# Mutating a minibinder against a Crp/Fnr family regulator

The target is a Crp/Fnr family transcriptional regulator from Alphaproteobacteria.

Target sequence: MLEKIISHFPQLAHLSEDNKKILAQGLHYSKVPKGTTMFSEGSECRGYVMLLHGIVRVQKTSEDGREITLYRVEEGDSCIMTTTCLISDENYSAEGIAETDIEVAVVPPATFNLLLGQSDQFRSFVFETYAKRMSMLMMLVEEVVFKKLDKRLAHMLLESKHDLYTATHHDIATELGSVREVVSRQLKVFERQGLIELGRGVIHIRDRAGLAETAR

Starting binder sequence: MTEEEFKENAVAHTKEAVRLLFEFALVDDDDGEDADEKEKEVVKQAEELLKAMRKFVKEFKEFLKQ

All structures and outcomes here come from computation, and none from experiment.

## A to M at position 10, M to F at position 53

What does extra bulk on each binder helix do? The pair is predicted to be neutral, so the starting design remains the running best. On the first helix, M10 keeps the target's Y130 and adds F127. On the second, F53 adds the target's S135, but this wider reach brings no clear gain.

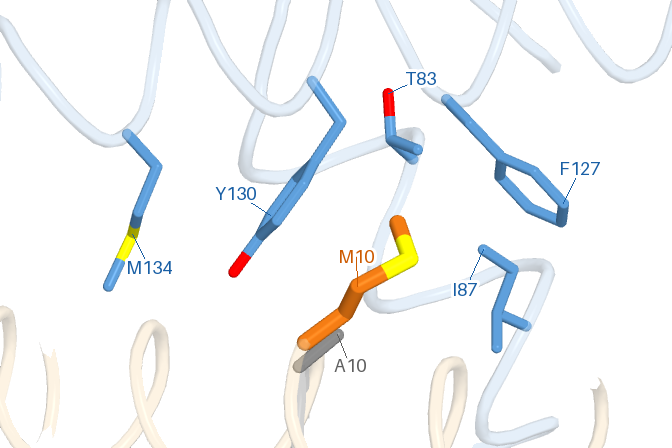
A to M at position 10 near target F127 and Y130, with the old side chain gray, the new one orange and target residues blue. Here and below, any dashes link polar atoms that lie close in one sampled model; the text follows the consensus of the predictions, so the two can differ.

## K to Y at position 7, M to I at position 53

How do a ring and a branched side chain fare together? Predicted binding is weaker. Y7 keeps the target's I87 and adds F127, while I53 meets the target's M134 and M138 as M53 does. These contacts do not explain the decline.

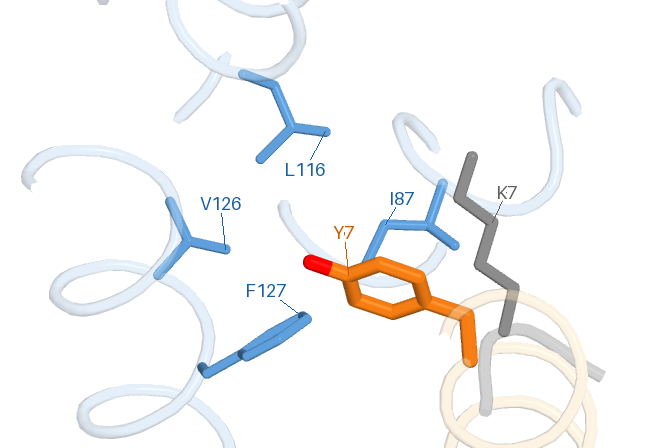
K to Y at position 7, beside target I87 and F127.

## A to I at position 10, L to Y at position 50

What happens when both side chains grow? Computed binding goes down. I10 preserves the contact with target Y130. L50 nestles among the target's M138, V141, E142 and V145, whereas Y50 keeps only E142, and binder R54 loses its salt bridge to that residue. The ring may fit this largely nonpolar patch poorly, though neither mutation is tested alone.

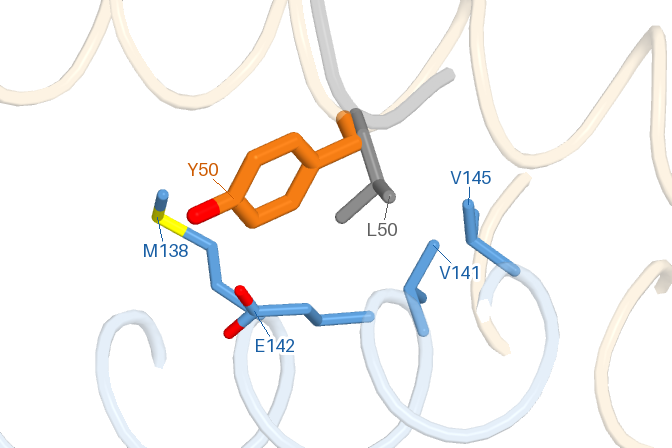
L to Y at position 50, with target M138, V141, E142 and V145.

## L to Y at position 26, A to T at position 46

How does the interface take larger, hydroxyl-bearing residues? The modelled interaction gets much weaker. Position 26 gives up the target's I68 and only grazes R66, while T46 presses closer to the target's V141 and V145. Binder F22 also loses target T61, and binder E47 loses target V145, suggesting that one or both mutations unsettle their neighbors.

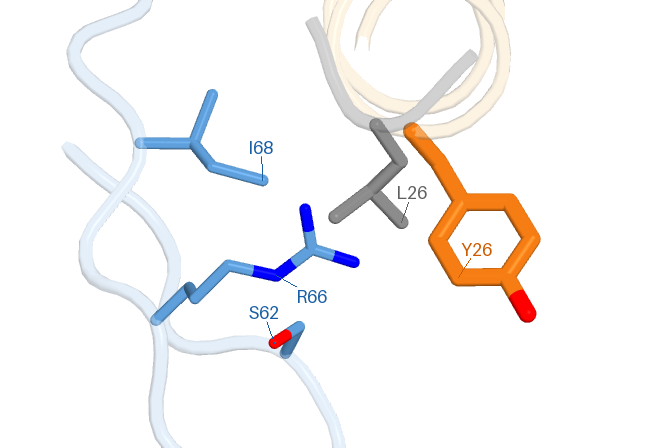
L to Y at position 26, near target S62, R66 and I68.

## F to V at position 6, A to D at position 46

What follows from removing a ring and adding a charge? The pair is expected to hurt greatly, and the binder can no longer be placed reliably. Beforehand, F6 rests against target F127, and A46 lies at the edge of target V141, V144 and V145. A charge beside those valines is a plausible cause, but there are no trustworthy new contacts to check.

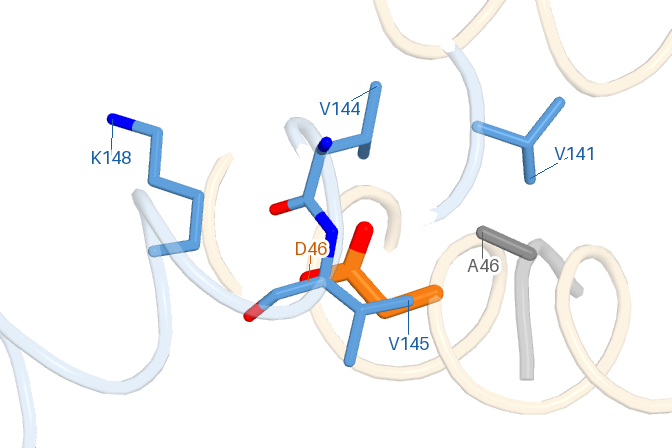
A to D at position 46, laid onto the earlier design's pose, with target V141, V144 and V145.

## F to W at position 63

What does a larger ring near the binder's end do? Predicted binding is stronger, and this variant becomes the running best. F63 leans on target F127, yet W63 has no consistent target partner in this model, so the contacts leave the gain unexplained.

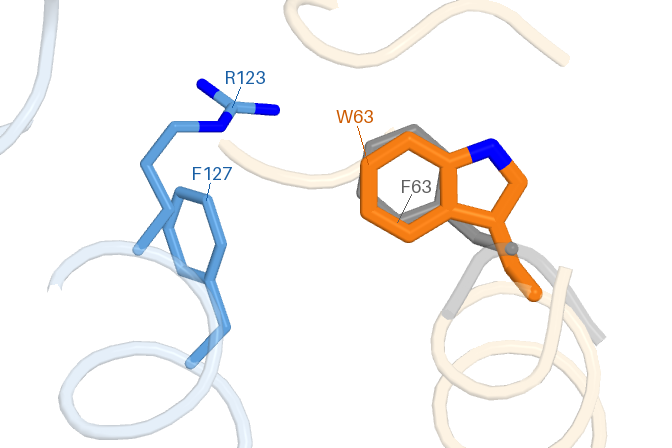
F to W at position 63, beside target R123 and F127.

## V to L at position 57

Does a longer reach from the second helix matter? Computed binding stays about level, and the mutation is not kept. V57 only skims the target's M134 and S135, while L57 settles against its A131 and S135. Closer contact is evidently no guarantee of a gain.

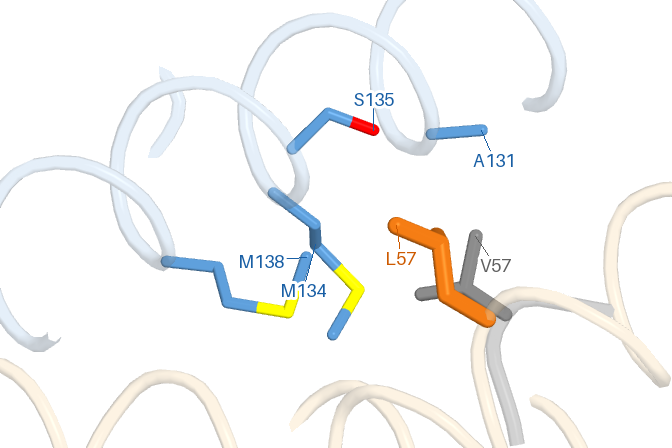
V to L at position 57, with target A131, M134 and S135.

## D to E at position 29

What if this acidic side chain is one carbon longer? The mutation is predicted to be neutral. Both versions form a salt bridge from the first helix to target R66, so that pairing seems to tolerate either length.

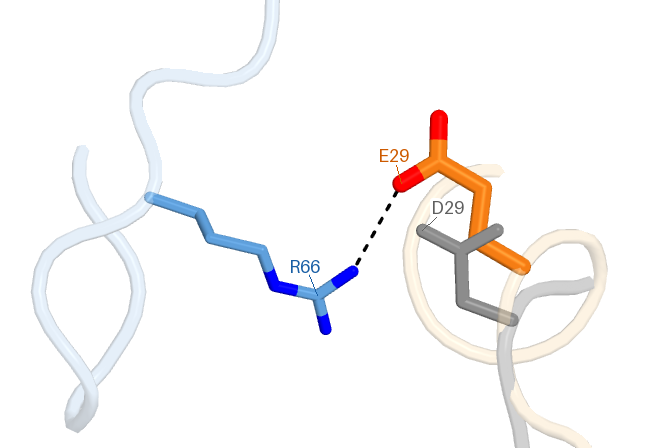
D to E at position 29, next to target R66.

## F to Y at position 24, L to I at position 50

How do two conservative swaps play out? The modelled interaction is essentially unchanged. Y24 retains the target's V144 and K148, and I50 holds its M138, V141 and E142 while adding V145. Unlike Y50, an aliphatic replacement keeps this patch covered, which may be why it is tolerated.

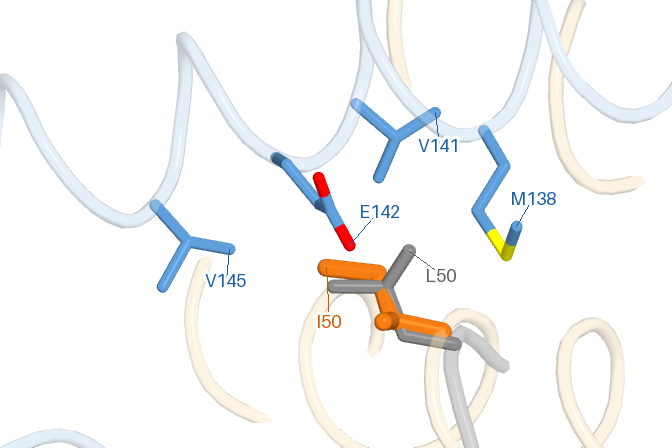
L to I at position 50, among target M138, V141, E142 and V145.

## V to N at position 43

What does a polar amide do at this second-helix site? Predicted binding is about the same. Both V43 and N43 merely brush the target's V145, K148 and R152, perhaps too lightly for polarity to count.

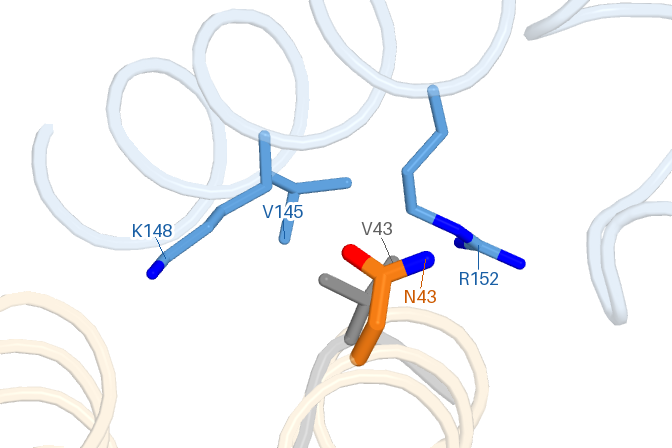
V to N at position 43, near target V145, K148 and R152.

## L to W at position 21, F to E at position 22

What comes of a big ring next to a new acid? Computed binding goes down sharply. L21 sits against the target's L140 and V141; W21 leaves V141, spreads to target I68, L70, E143 and V144, and hydrogen-bonds to the T69 backbone. E22 forms a salt bridge with target K60 but loses the ring's contacts with T61 and S62. The new interactions apparently cannot replace the original nonpolar fit, though the cost cannot be assigned to either mutation.

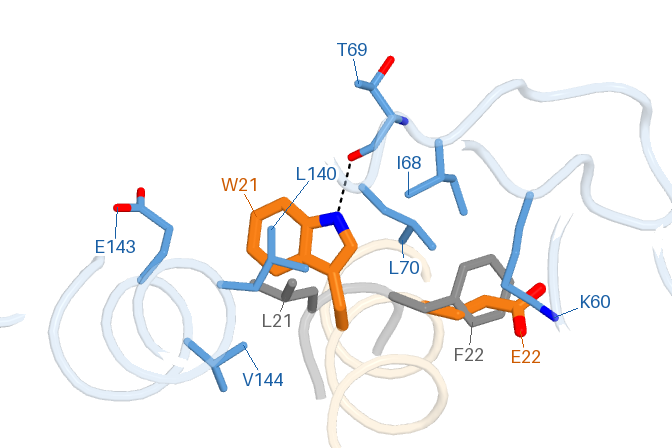
L to W at position 21 and F to E at position 22, with target K60, I68, L70 and L140.

## L to V at position 26, M to L at position 53

What if both residues shorten but stay nonpolar? The pair is predicted to be neutral. V26 loosens the contact with target I68, and L53 meets target M138 just as M53 does. A snug fit between position 26 and I68 may therefore be dispensable.

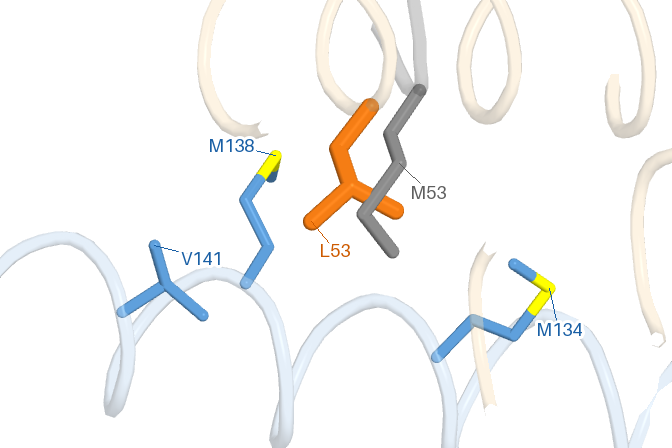
M to L at position 53, beside target M134, M138 and V141.

## A to S at position 10, F to L at position 24

How does the first helix respond to gaining a hydroxyl and losing a ring? Computed binding hardly moves. S10 still touches target Y130, without the backbone hydrogen bond. L24 keeps the target's V144 and K148 and adds a backbone hydrogen bond to the latter, suggesting that position 24 need not be aromatic.

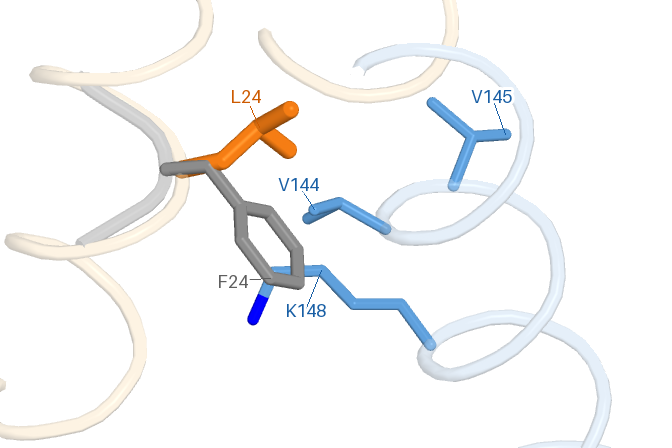
F to L at position 24, with target V144, V145 and K148.

## L to N at position 64

Does polarity near the binder's tip make a difference? It is expected neither to help nor to hurt. L64 lies against the target's F127 and E128. N64 gives up F127 but hydrogen-bonds to E128, possibly an even trade.

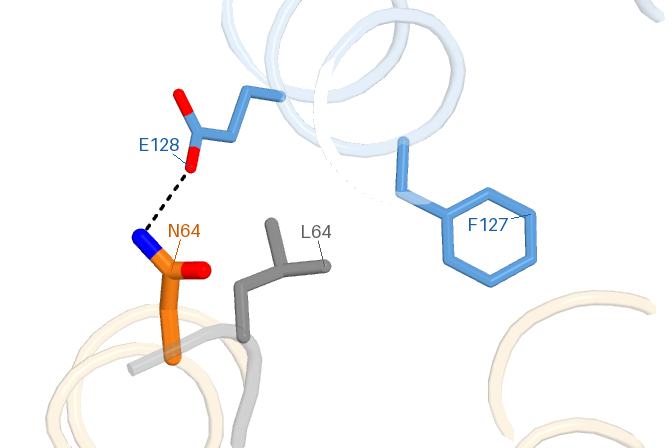
L to N at position 64, next to target F127 and E128.

## A to V at position 10, F to I at position 60

What do branched side chains do at these sites? The pair is predicted to be deleterious. V10 adds target T84, but I60 exchanges the target's F127 and A131 for Y130, and binder K7 and V11 lose contacts too. The missing ring, crowding from V10, or both could be responsible.

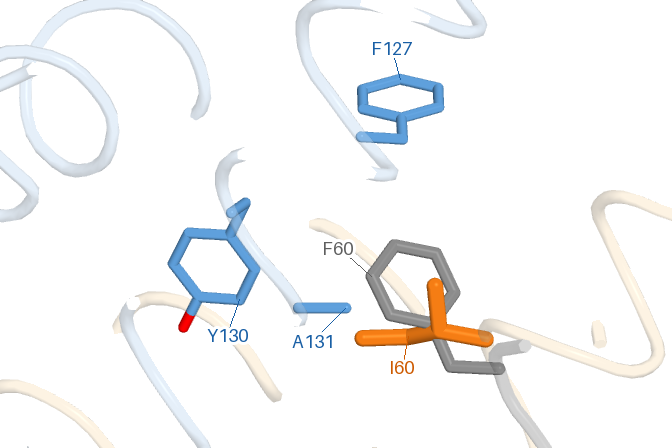
F to I at position 60, near target F127, Y130 and A131.

## V to I at position 43

What is one more carbon worth here? Predicted binding is little changed, so the running best still carries only W63. I43 turns a glancing contact with target R152 into a firmer one, to no evident benefit.

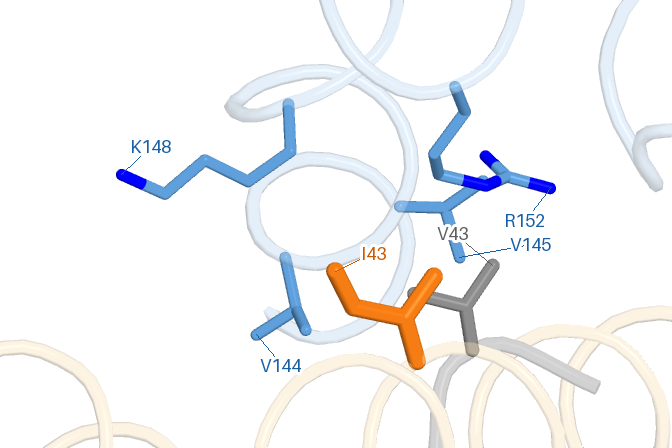
V to I at position 43, with target V145, K148 and R152.

## F to V at position 6, V to L at position 43

How does a smaller residue on one helix combine with a longer one on the other? The modelled interaction gets stronger, and both mutations join the running best. V6 touches target F127, where F6 by now has no stable contact. L43 reaches the target's V144 and K148, and binder F60 gains its Y130 and M134, although binder T14 loses a hydrogen bond to Y130.

Leucine branches farther from the backbone than V or I and is less polar than N, which may suit this surface, but neither mutation is isolated. The result also points toward D46 as the likelier problem in the earlier round with V6.

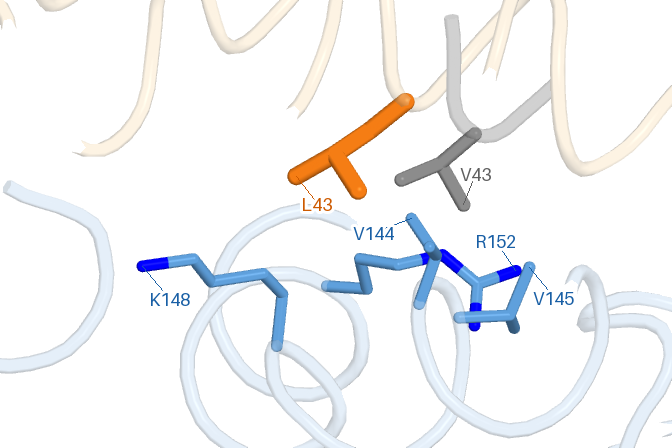
V to L at position 43, beside target V144, V145 and K148.

## V to L at position 42, E to L at position 47

What do further leucines on the second helix bring? Computed binding goes up, and both are carried forward. E47 only grazes target V145 in the running best, whereas L47 lies against the target's V145, F146, L149 and S178. Position 42 has no lasting target contact either way. Covering this mostly nonpolar patch is the likelier explanation, though L42 could contribute by stabilizing the helix.

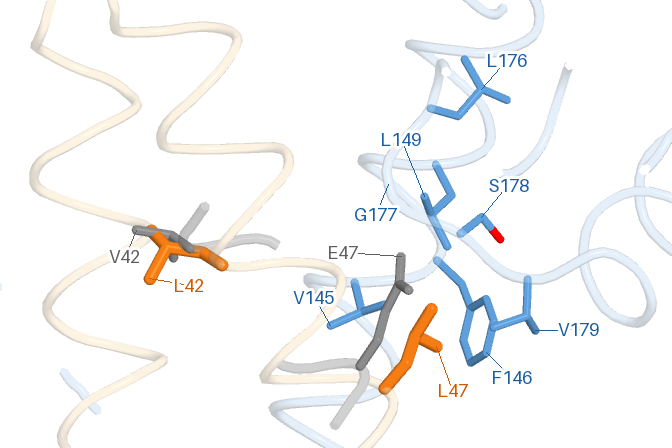
E to L at position 47 and V to L at position 42, with target V145, F146, L149 and S178.

## What this target wants from a binder

The best design overall carries V6, L42, L43, L47 and W63. Its predicted binding is much stronger than the starting design's, and its interface is modelled with confidence.

Final binder sequence: MTEEEVKENAVAHTKEAVRLLFEFALVDDDDGEDADEKEKELLKQALELLKAMRKFVKEFKEWLKQ

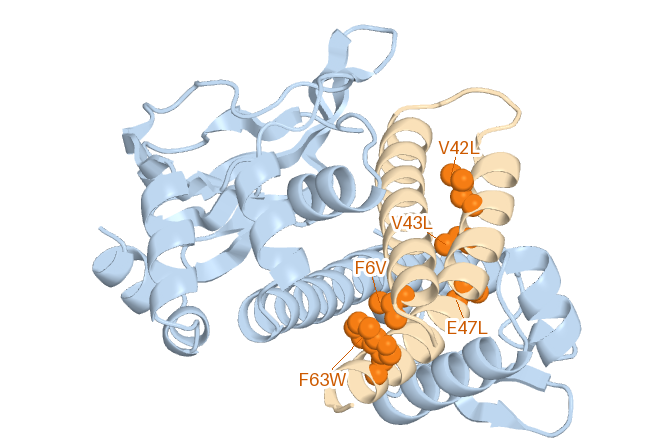
The whole final complex, with the target pale blue, the binder pale orange and side chains that differ from the start as orange spheres.

The predictions favor a broad nonpolar face laid along the target's helical surface from F127 to L149. Binder L43, L47 and L50 surround target V145, with I also tolerated at position 50. At the other end, binder F60 and W63 present rings to target F127, and a small A10 suffices against target Y130. The favored designs also keep binder L21 against target V141, and F22 against the strand residues K60, T61, S62 and I68 of the target.

Charged binder residues border this face: E3, K15, D29 and R54 pair with the target's R123, E90, R66 and E142, respectively, while binder D28, D36 and E39 meet target K148 or R152. Binder positions 24, 29, 57 and 64 accept the alternatives tried with little predicted effect.

The predictions most strongly disfavor the variants carrying D46, T46 with Y26, or W21 with E22. They also argue against Y50 with I10, I60 with V10, and Y7 with I53. All these warnings come from paired mutations, but together they suggest keeping position 46 small and uncharged, and avoiding charges or oversized rings where nonpolar side chains already fit.